Designing a minibinder for a Dermacoccus STAS domain-containing protein

The starting design is a 94-residue minibinder that lies across a strand and a helical surface of its target, a STAS domain-containing protein from Dermacoccus. The structures and binding effects described here all come from computation, and none is a measurement.

Target sequence: MAETTRRTHASRSETLATGARLVIDHPVPGREIIIDGPVSARTSDRVRTALHTALAGGDGDLVVHLANAQVWDAAGLGVIVGAHHRAERLGRRLVVADASPRLCRLLAGTRLDRVMNVSGACGYVPLARTA

Starting binder sequence: MSERYNLILHIDTEDGSYVEVVEVSEKEVEDPEKLARKAVKKAKKKYPDFDSAIVVIPNEDGIKYLIVFDPDGEIVAAVPPEDAFDEAFEALND

Folding the sequences together gives this model.
């Protein structure tokens, strides 16, 4: 009996092997985090760990900058949504800031923009293009 | 004999991200929310503290259905995202 359950690996060695670089910075530990690079099944472990560690180590809003994040798949989306729900469980609020136009369209297309706390550049996407 | 589809379940927990694939029939896909609820209910037994669950039912051209669940197993988004994941979804099956 084979069950198709696989823990998704996102490690330093996998990042080097894929060529795409994920960089995560903590300008204000526990309150502000910057995710630069791919957010996907291959990087989800690193992204989740960074977000959950920041949520556990601070209070108030956690501001997540995603201007240079590329959400490539449902696993990457799931990690971000999971962090939002984790924040709620901890009595905190995860705020998505500076999302790229593509991420804004993804959040709007999935209607997650009505569930998640999105601020910053997403409000200007309609001004640049109305299609 | 009906056509077969894959239901792909993406579970995010504190401990990690998990993917489960279940082969389903065309008849089951006629009610994708019912199918997704069944899959997530089973997954909650295995991952009772998941932070998110996302059910994806792909077709030849991309994503036919994408359904997002909160930790209580309630649907928070259930839409066919037309172009949202086309390129990234194909890249991830490697």
């Amino acid at each position: 009996m084979a069950e198709t359950t696989r823990r998704t690996h996102a490690s330093r060695s996998e990042t080097l092997a894929t060529g795409a670089r994920l960089v995560i910075d903590h300008p204000v530990p526990g309150r502000e985090i910057i995710i630069d690079g791919p957010v996907s099944a291959r990087t989800s472990d690193r992204v989740r760990t960074a977000l959950h560690t920041a949520l556990a180590g601070g209070d108030g809003d956690l501001v997540v900058h995603l201007a240079n994040a590329q959400v490539w798949d449902a696993a990457g989306l799931g990690v971000i949504v999971g962090a939002h729900h984790r924040a709620e469980r901890l009595g905190r609020r995860l705020v998505v800031a500076d999302a790229s136009p593509r991420l804004c369209r993804l959040l709007a297309g999935t209607r997650l923009d009505r569930v998640m706390n999105v601020s910053g550049a997403c409000g200007y996407v309609p001004l640049a293009r109305t299609a | 004999m009906s056509e077969r589809y894959n239901l792909i379940l993406h579970i995010d927990t504190e401990d990690g991200s998990y993917v489960e694939v279940v082969e389903v029939s065309e008849k089951e896909v006629e009610d994708p929310e019912k199918l997704a609820r069944k899959a997530v209910k089973k997954a909650k037994k295995k991952y009772p503290d998941f932070d998110s669950a996302i059910v994806v039912i792909p077709n030849e051209d991309g994503i036919k259905y994408l359904i997002v669940f909160d930790p209580d197993g309630e649907i928070v988004a259930a839409v066919p995202p037309e172009d949202a994941f086309d390129e990234a979804f194909e890249a991830l099956n490697d």

The binder's second strand pairs with the target's N-terminal segment, with backbone hydrogen bonds from binder Ser17 and Val19 to target Thr8 and Arg6. Binder His10, Asp12, Ser52 and Ile54 cover the helical stretch from target Ala74 to Val81. Nearby, binder Asp12 forms a salt bridge with target Arg48, and binder Glu14 and Asp51 both pair with target Arg86. Each candidate is made from the best design so far and compared with it, and all replacements are in the binder.

1. S17D changes a strand serine that hydrogen-bonds to target Thr8 and Ser44. The replacement is predicted to diminish binding sharply, and the starting design stays. No reliable bound structure emerges, so the cause is uncertain, though a charge may be hard to accommodate beside the paired strands in this design.

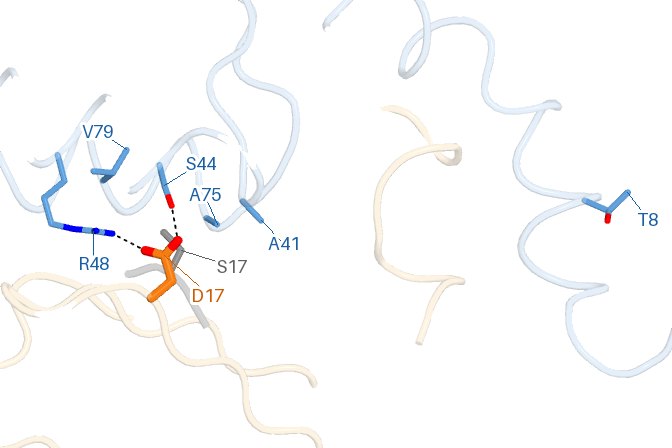
S17D near target Thr8, Ser44 and Arg48, with the old side chain gray, the new one orange and target residues blue. Throughout, dashed lines are the polar contacts of just the one model drawn; the discussion ignores those that don't recur across predictions.

2. D12E/D51E lengthens two acidic side chains. Asp12 pairs with target Arg48 and rests on Gly78 and Val79, while Asp51 touches target Gly82 and His85 and pairs with Arg86 and Arg89. Predicted binding falls steeply, and the candidate is dropped. It cannot be placed on the target with confidence. Both charges are preserved, which suggests a problem of fit at one position or both.

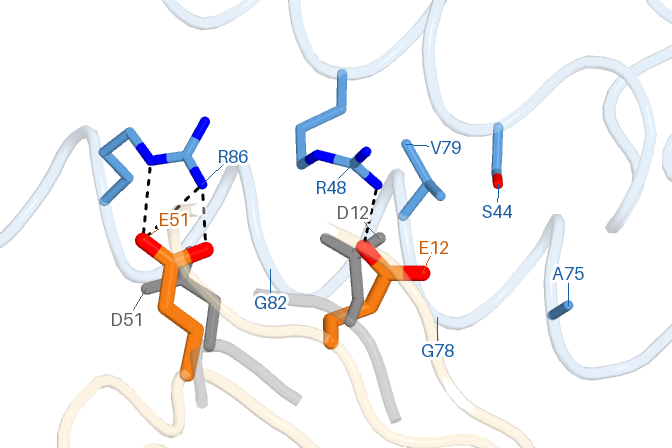
D12E and D51E with target Arg48, Gly78, Val79, Gly82 and Arg86.

3. D94N neutralizes the side chain of the binder's last residue, which has no lasting contact with the target. This is predicted to boost binding, and the candidate becomes the best design so far. Asn94 makes no lasting contact either, so the interface does not explain the gain.

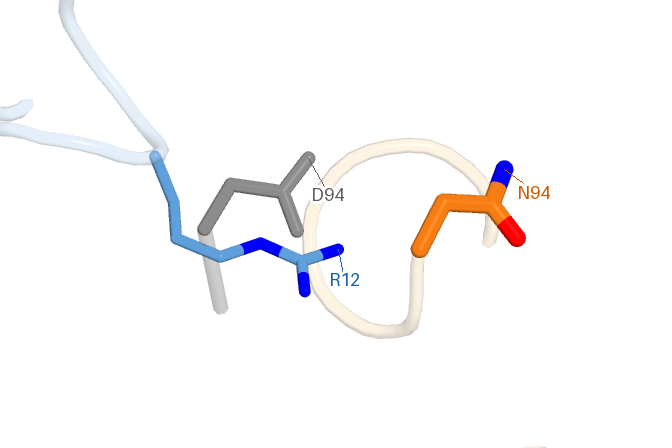
D94N near target Arg12, with the previous binder overlaid on the new pose.

4. D12Y puts an aromatic ring in place of the aspartate that meets target Arg48, Gly78 and Val79. A large loss of binding is predicted, and Asp12 is retained. The bound arrangement becomes uncertain. Tyrosine cannot form the salt bridge and is probably too bulky to lie so close to the target helix.

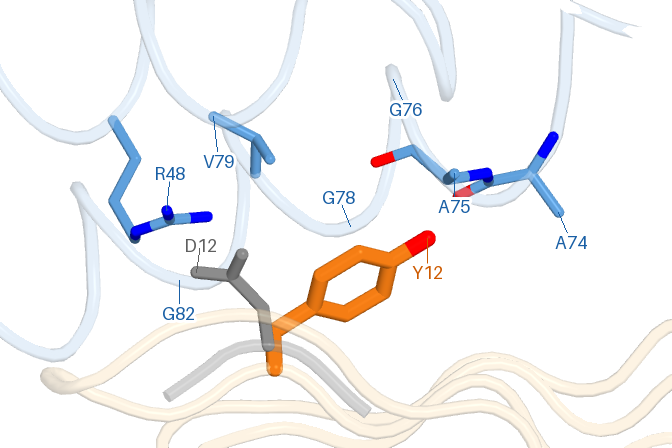
D12Y overlaid on the earlier design's pose, near target Arg48, Ala75, Gly78 and Val79.

5. D12E/F85L lengthens the partner of target Arg48 and shrinks a loop phenylalanine that touches target Leu106. Predicted binding is essentially unchanged, and neither replacement is kept. Glu12 preserves the salt bridge and the contacts with target Gly78 and Val79. Leu85 loses its contact, while binder Ala78, Pro80 and Asp83 engage target Arg111. Glutamate can evidently fit at position 12, which casts suspicion on D51E, or the combination, in candidate 2.

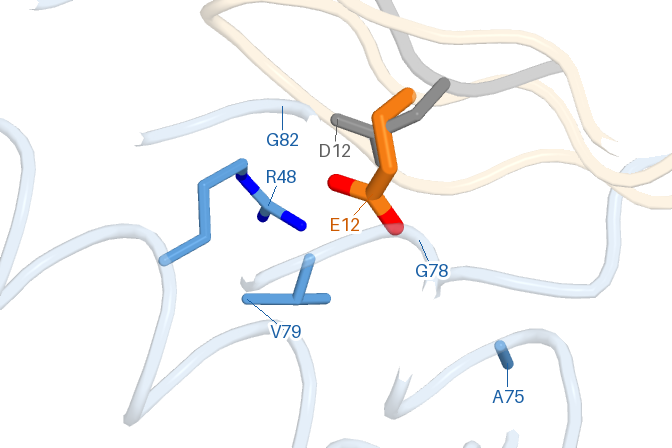
D12E with target Arg48, Gly78 and Val79.

6. V19D introduces a charge in the pairing strand, where valine lightly brushes target Arg6, Thr8 and His9. It is predicted to diminish binding and is set aside. Asp19 holds no steady contact, and the binder shifts on the target. Valine favors strand conformations much more than aspartate does, so the replacement may unsettle this edge.

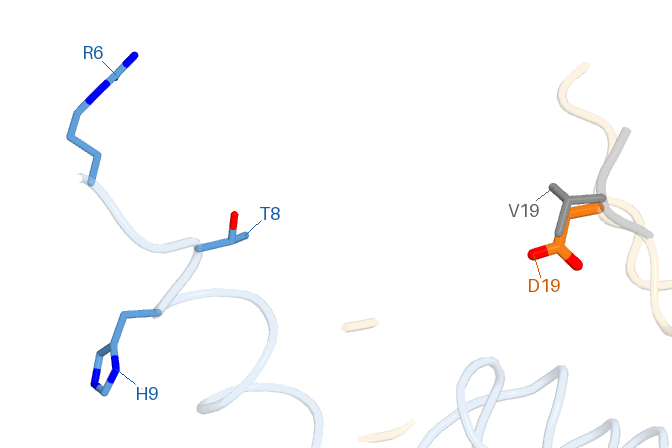
V19D beside target Arg6, Thr8 and His9.

7. I54F/D83N enlarges a strand isoleucine lying against target Leu77 and Gly78, and neutralizes a loop aspartate with no steady partner. The pair is predicted to diminish binding greatly and is discarded. No dependable structure of the complex results. A phenyl ring crowding the target helix is plausible, although D83N may contribute.

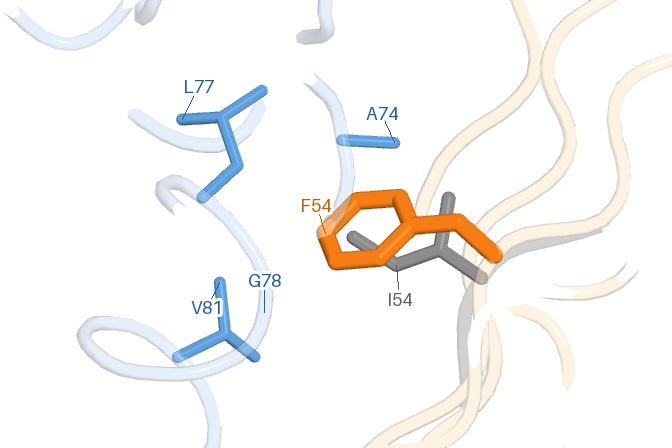
I54F with target Ala74, Leu77, Gly78 and Val81.

8. Y47H/I54S changes a loop tyrosine with no regular target contact and makes the residue facing target Leu77 and Gly78 small and polar. The prediction is for much weaker binding, so the best design so far stands. The binder's placement is again unresolved. With candidate 7, this suggests that position 54 needs a medium-sized hydrophobic residue, though both candidates carry a second replacement.

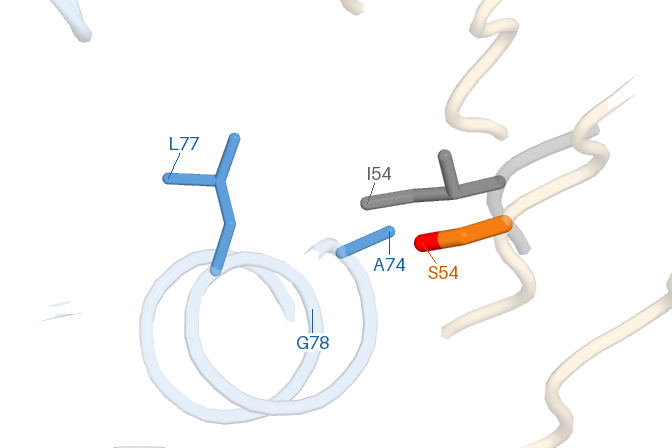
I54S with target Ala74, Leu77 and Gly78.

9. D12I substitutes a branched hydrocarbon for the aspartate that pairs with target Arg48 above Gly78 and Val79. Binding is predicted to diminish, and the replacement is not adopted. Ile12 touches all three residues, but the salt bridge is gone and the binder shifts. The backbone hydrogen bond to target Arg48 also passes from binder Thr13 to Glu14. Nonpolar contact appears to be a poor substitute for the charge pair.

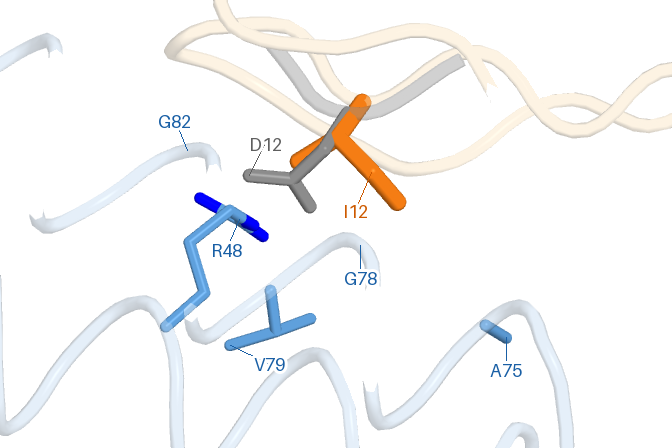
D12I with target Arg48, Gly78 and Val79.

10. E14Q/E87Q converts two glutamates to amides. Glu14, in a loop, forms a salt bridge with target Arg86, while Glu87, in the last helix, has no steady partner. Predicted binding drops heavily, and both glutamates stay. Gln14 still touches target Arg86 without the salt bridge, Gln87 remains unengaged, and binder Asp70 leaves target His85. Removing negative charge near an arginine-rich surface may be costly, but the two effects cannot be separated.

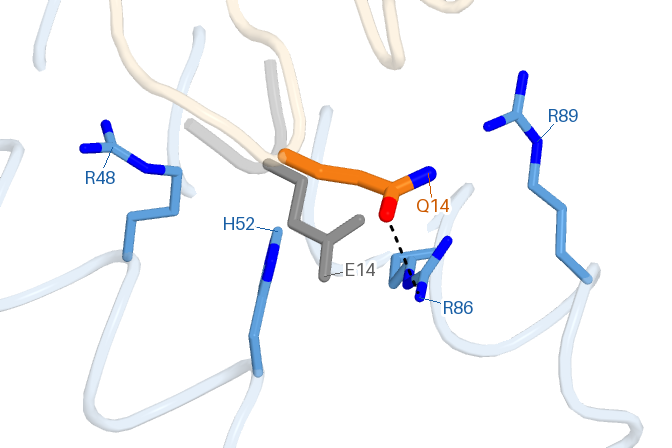
E14Q with target Arg48, His52, Arg86 and Arg89.

11. F85Q/A91M replaces the phenylalanine on target Leu106 and extends a helix alanine that only grazes target Trp72. Together they are predicted to boost binding, and both are carried forward. Gln85 makes no steady contact, whereas Met91 reaches target Val71, Trp72 and Arg102. Binder Asp83 also pairs with target Arg111, and binder Ala88 meets target Arg105. Methionine's long, flexible side chain plausibly fills space that alanine leaves empty, though neither replacement is tested alone.

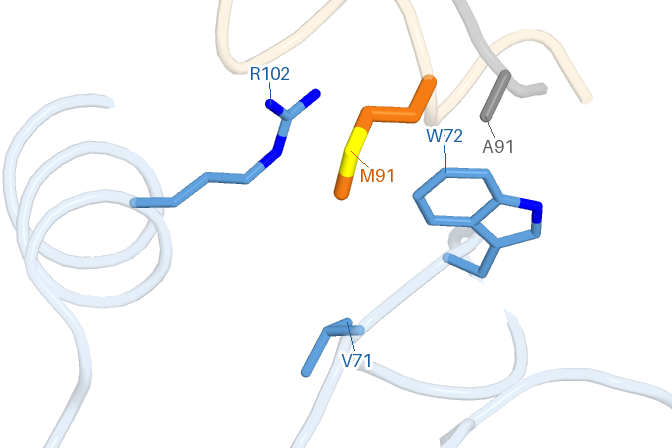
A91M with target Val71, Trp72 and Arg102, with the previous binder overlaid on the new pose.

12. S17D/F89L alters Ser17, now hydrogen-bonded to target Thr8 and Arg48, and shortens a helix residue resting on target Leu106, Gly109 and Thr110. Little change in binding is predicted, and the pair is not kept. Asp17 gives up the backbone bond to target Thr8 but pairs with Arg48, bonds to Ser44 and touches Arg7. Leu89 disengages as binder Ala88 meets target Leu106 and Gly109. Compared with candidate 1, this suggests that the cost of Asp17 depends on the rest of the binder.

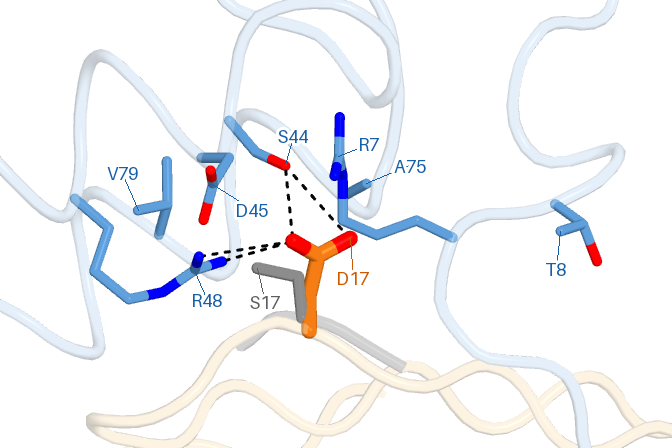
S17D with target Arg7, Thr8, Ser44 and Arg48.

13. E20T/A77N changes two strand residues: Glu20 hydrogen-bonds to target Thr5, and Ala77 touches target Leu112. The candidate is predicted to bind about as well as before and is passed over. Thr20 keeps the bond and also touches target Glu3, while Asn77 bonds to the backbone of target Thr110 and meets Arg111. Binder Asp51 and Asp70 lose contacts with target His85, so gains and losses may cancel.

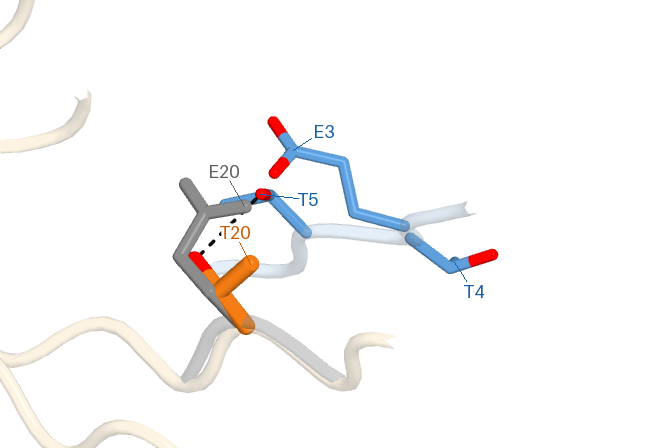
E20T beside target Glu3, Thr4 and Thr5.

14. E14N/F50H replaces the glutamate paired with target Arg86 and a loop phenylalanine that skims target Arg89. The combination is predicted to diminish binding severely and is abandoned. Asn14 bonds to target His52 and touches Arg86 without a salt bridge, while His50 stays in marginal contact. Binder Tyr18 and Glu20 lose packing against the target strand. The lost charge may matter, but F50H could also disturb the binder's own structure.

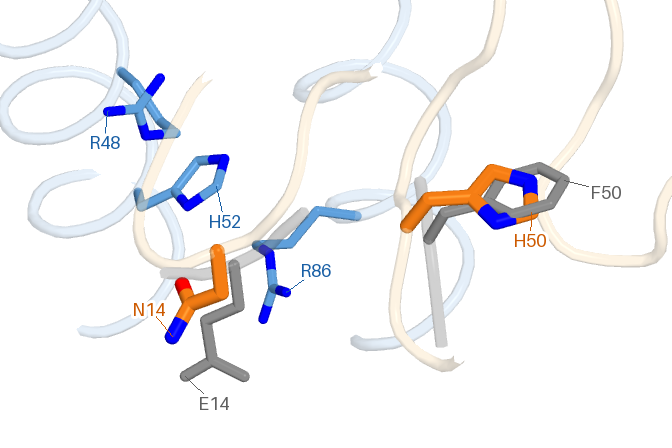
E14N and F50H with target Arg48, His52 and Arg86.

15. E14P/V56L puts proline in place of the same partner of target Arg86 and enlarges a strand valine just within reach of target Ala74. A boost in binding is predicted, making this the best design so far. Pro14 only brushes target Arg48, His52 and Arg86, and Leu56 remains at the fringe of Ala74. Elsewhere, binder Val76 meets target Val115, and binder Ala78 and Val79 engage target Arg111. The salt bridge from position 14 is thus dispensable here, and its loss is unlikely to explain candidates 10 and 14 fully. Proline may stiffen the loop, or leucine may improve the binder's internal packing.

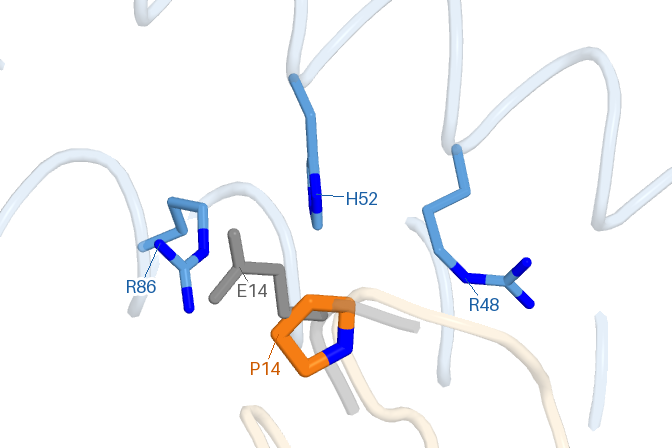
E14P with target Arg48, His52 and Arg86.

16. S17H/V55A enlarges the serine bonded to target Thr8 and Arg48 and trims a strand valine with no steady target contact. Predicted binding holds level, and neither replacement is retained. His17 trades the hydrogen bonds for contact with target Ala75, and Ala55 stays out of the interface. New contacts from binder Leu92 to target Ala74 and Leu77 may offset those lost at target Arg7.

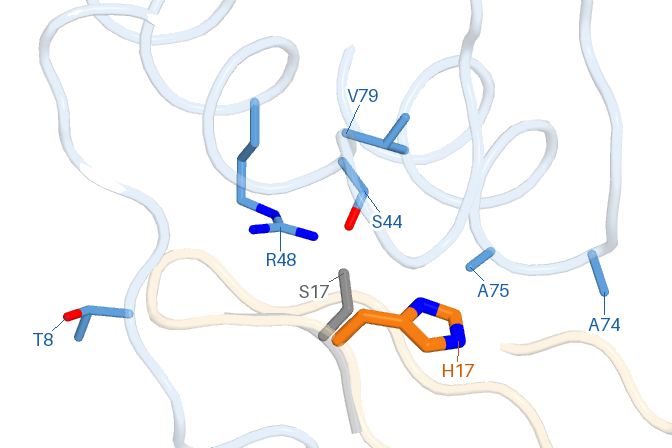
S17H with target Thr8, Ser44, Arg48 and Ala75.

17. S17H/A84G again replaces the serine at target Thr8 and Arg48, this time alongside a loop alanine with no lasting partner. No appreciable effect on binding is predicted, so the best design so far remains. His17 again rests on target Ala75, and Gly84 makes no steady contact. Binder Glu82 takes over the salt bridge to target Arg111 from Asp83. Histidine appears to be tolerated at position 17 without offering an advantage.

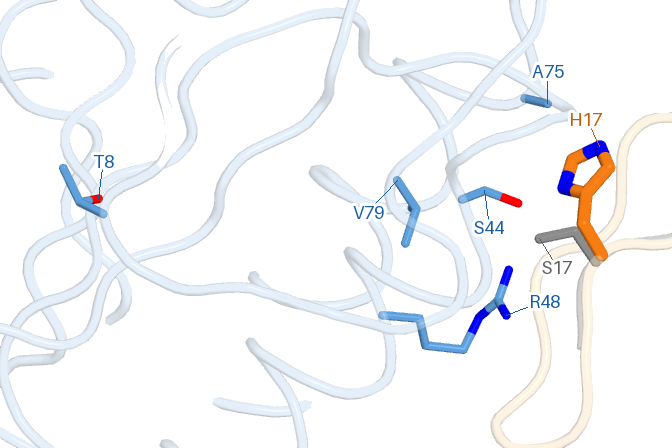
S17H among target Thr8, Arg48, Ala75 and Val79.

18. V22T/E87A changes a strand valine touching target Met1 and truncates Glu87, which now lies against target Arg102, Arg105 and Leu106 and forms a salt bridge with Arg105. These replacements are predicted to diminish binding and are left behind. Neither new residue keeps a steady contact. Losing the glutamate's charge and reach is a plausible cause, consistent with candidate 10, but V22T may share responsibility.

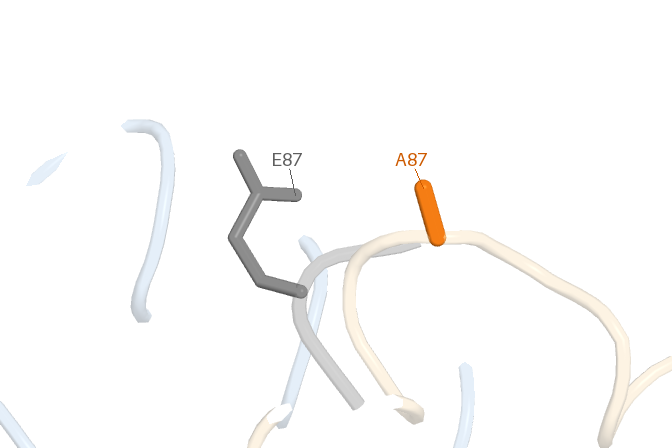
E87A with the previous binder overlaid on the new pose and no target residue close enough to show.

19. D12L places leucine where aspartate pairs with target Arg48 and covers Gly78 and Val79. The predicted result is far weaker binding, and Asp12 stays. Leu12 still covers both helix residues, but the salt bridge disappears, as does the hydrogen bond from binder Ser17 to target Arg48. As with tyrosine and isoleucine, the missing negative charge is a likely reason.

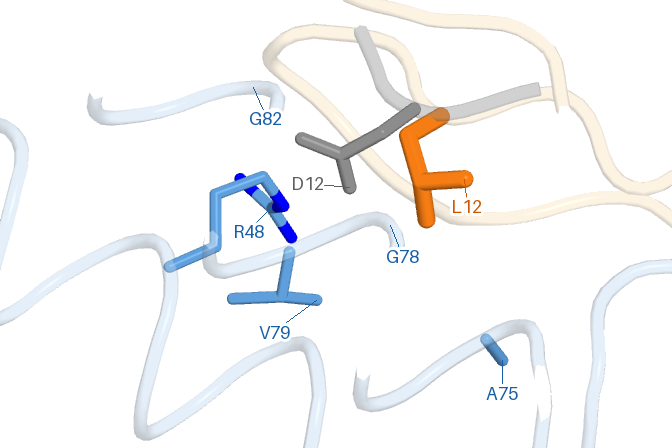
D12L with target Arg48, Gly78 and Val79.

The best design overall is candidate 15, which carries E14P/V56L/F85Q/A91M/D94N. It is predicted to bind far more strongly than the starting design, and its interface is modelled with confidence.

Final binder sequence: MSERYNLILHIDTPDGSYVEVVEVSEKEVEDPEKLARKAVKKAKKKYPDFDSAIVLIPNEDGIKYLIVFDPDGEIVAAVPPEDAQDEAFEMLNN

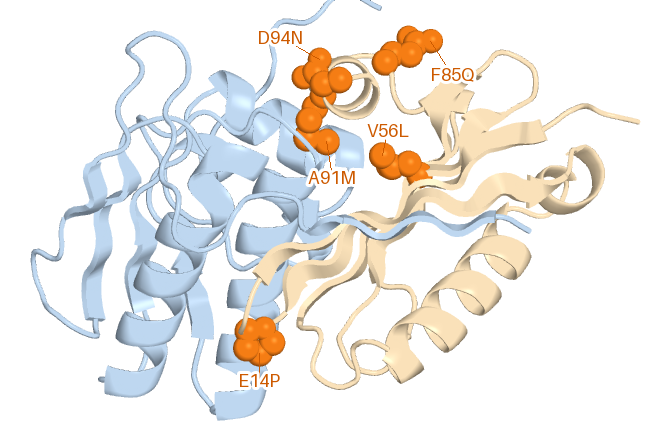
The final complex, with the target pale blue, the binder pale orange and the side chains that differ from the start shown as orange spheres.

The predictions favor an acidic residue at binder position 12, paired with target Arg48, more clearly than any other feature. Aspartate suits it and glutamate can be tolerated, whereas tyrosine, isoleucine and leucine are disfavored. They also favor an intact strand along the target's N-terminus, with backbone bonds from binder positions 17, 19, 21 and 23 to target Thr8, Arg6, Thr4 and Ala2. Valine is preferable to aspartate at position 19, while position 17 accepts other polar side chains in some settings.

The evidence elsewhere comes mostly from paired replacements and is less certain. It favors isoleucine at binder position 54 against target Leu77 and Gly78, avoiding both a large ring and a small polar residue, and a short acid at position 51 beside target Arg86. In the binder's last helix it favors Glu87 opposite target Arg105, and a long hydrophobic residue at position 91, where methionine finally lies against target Asp73, Leu77 and Leu106. At binder position 14, proline belongs to the favored design despite making no salt bridge, while glutamine and asparagine appear only in disfavored candidates.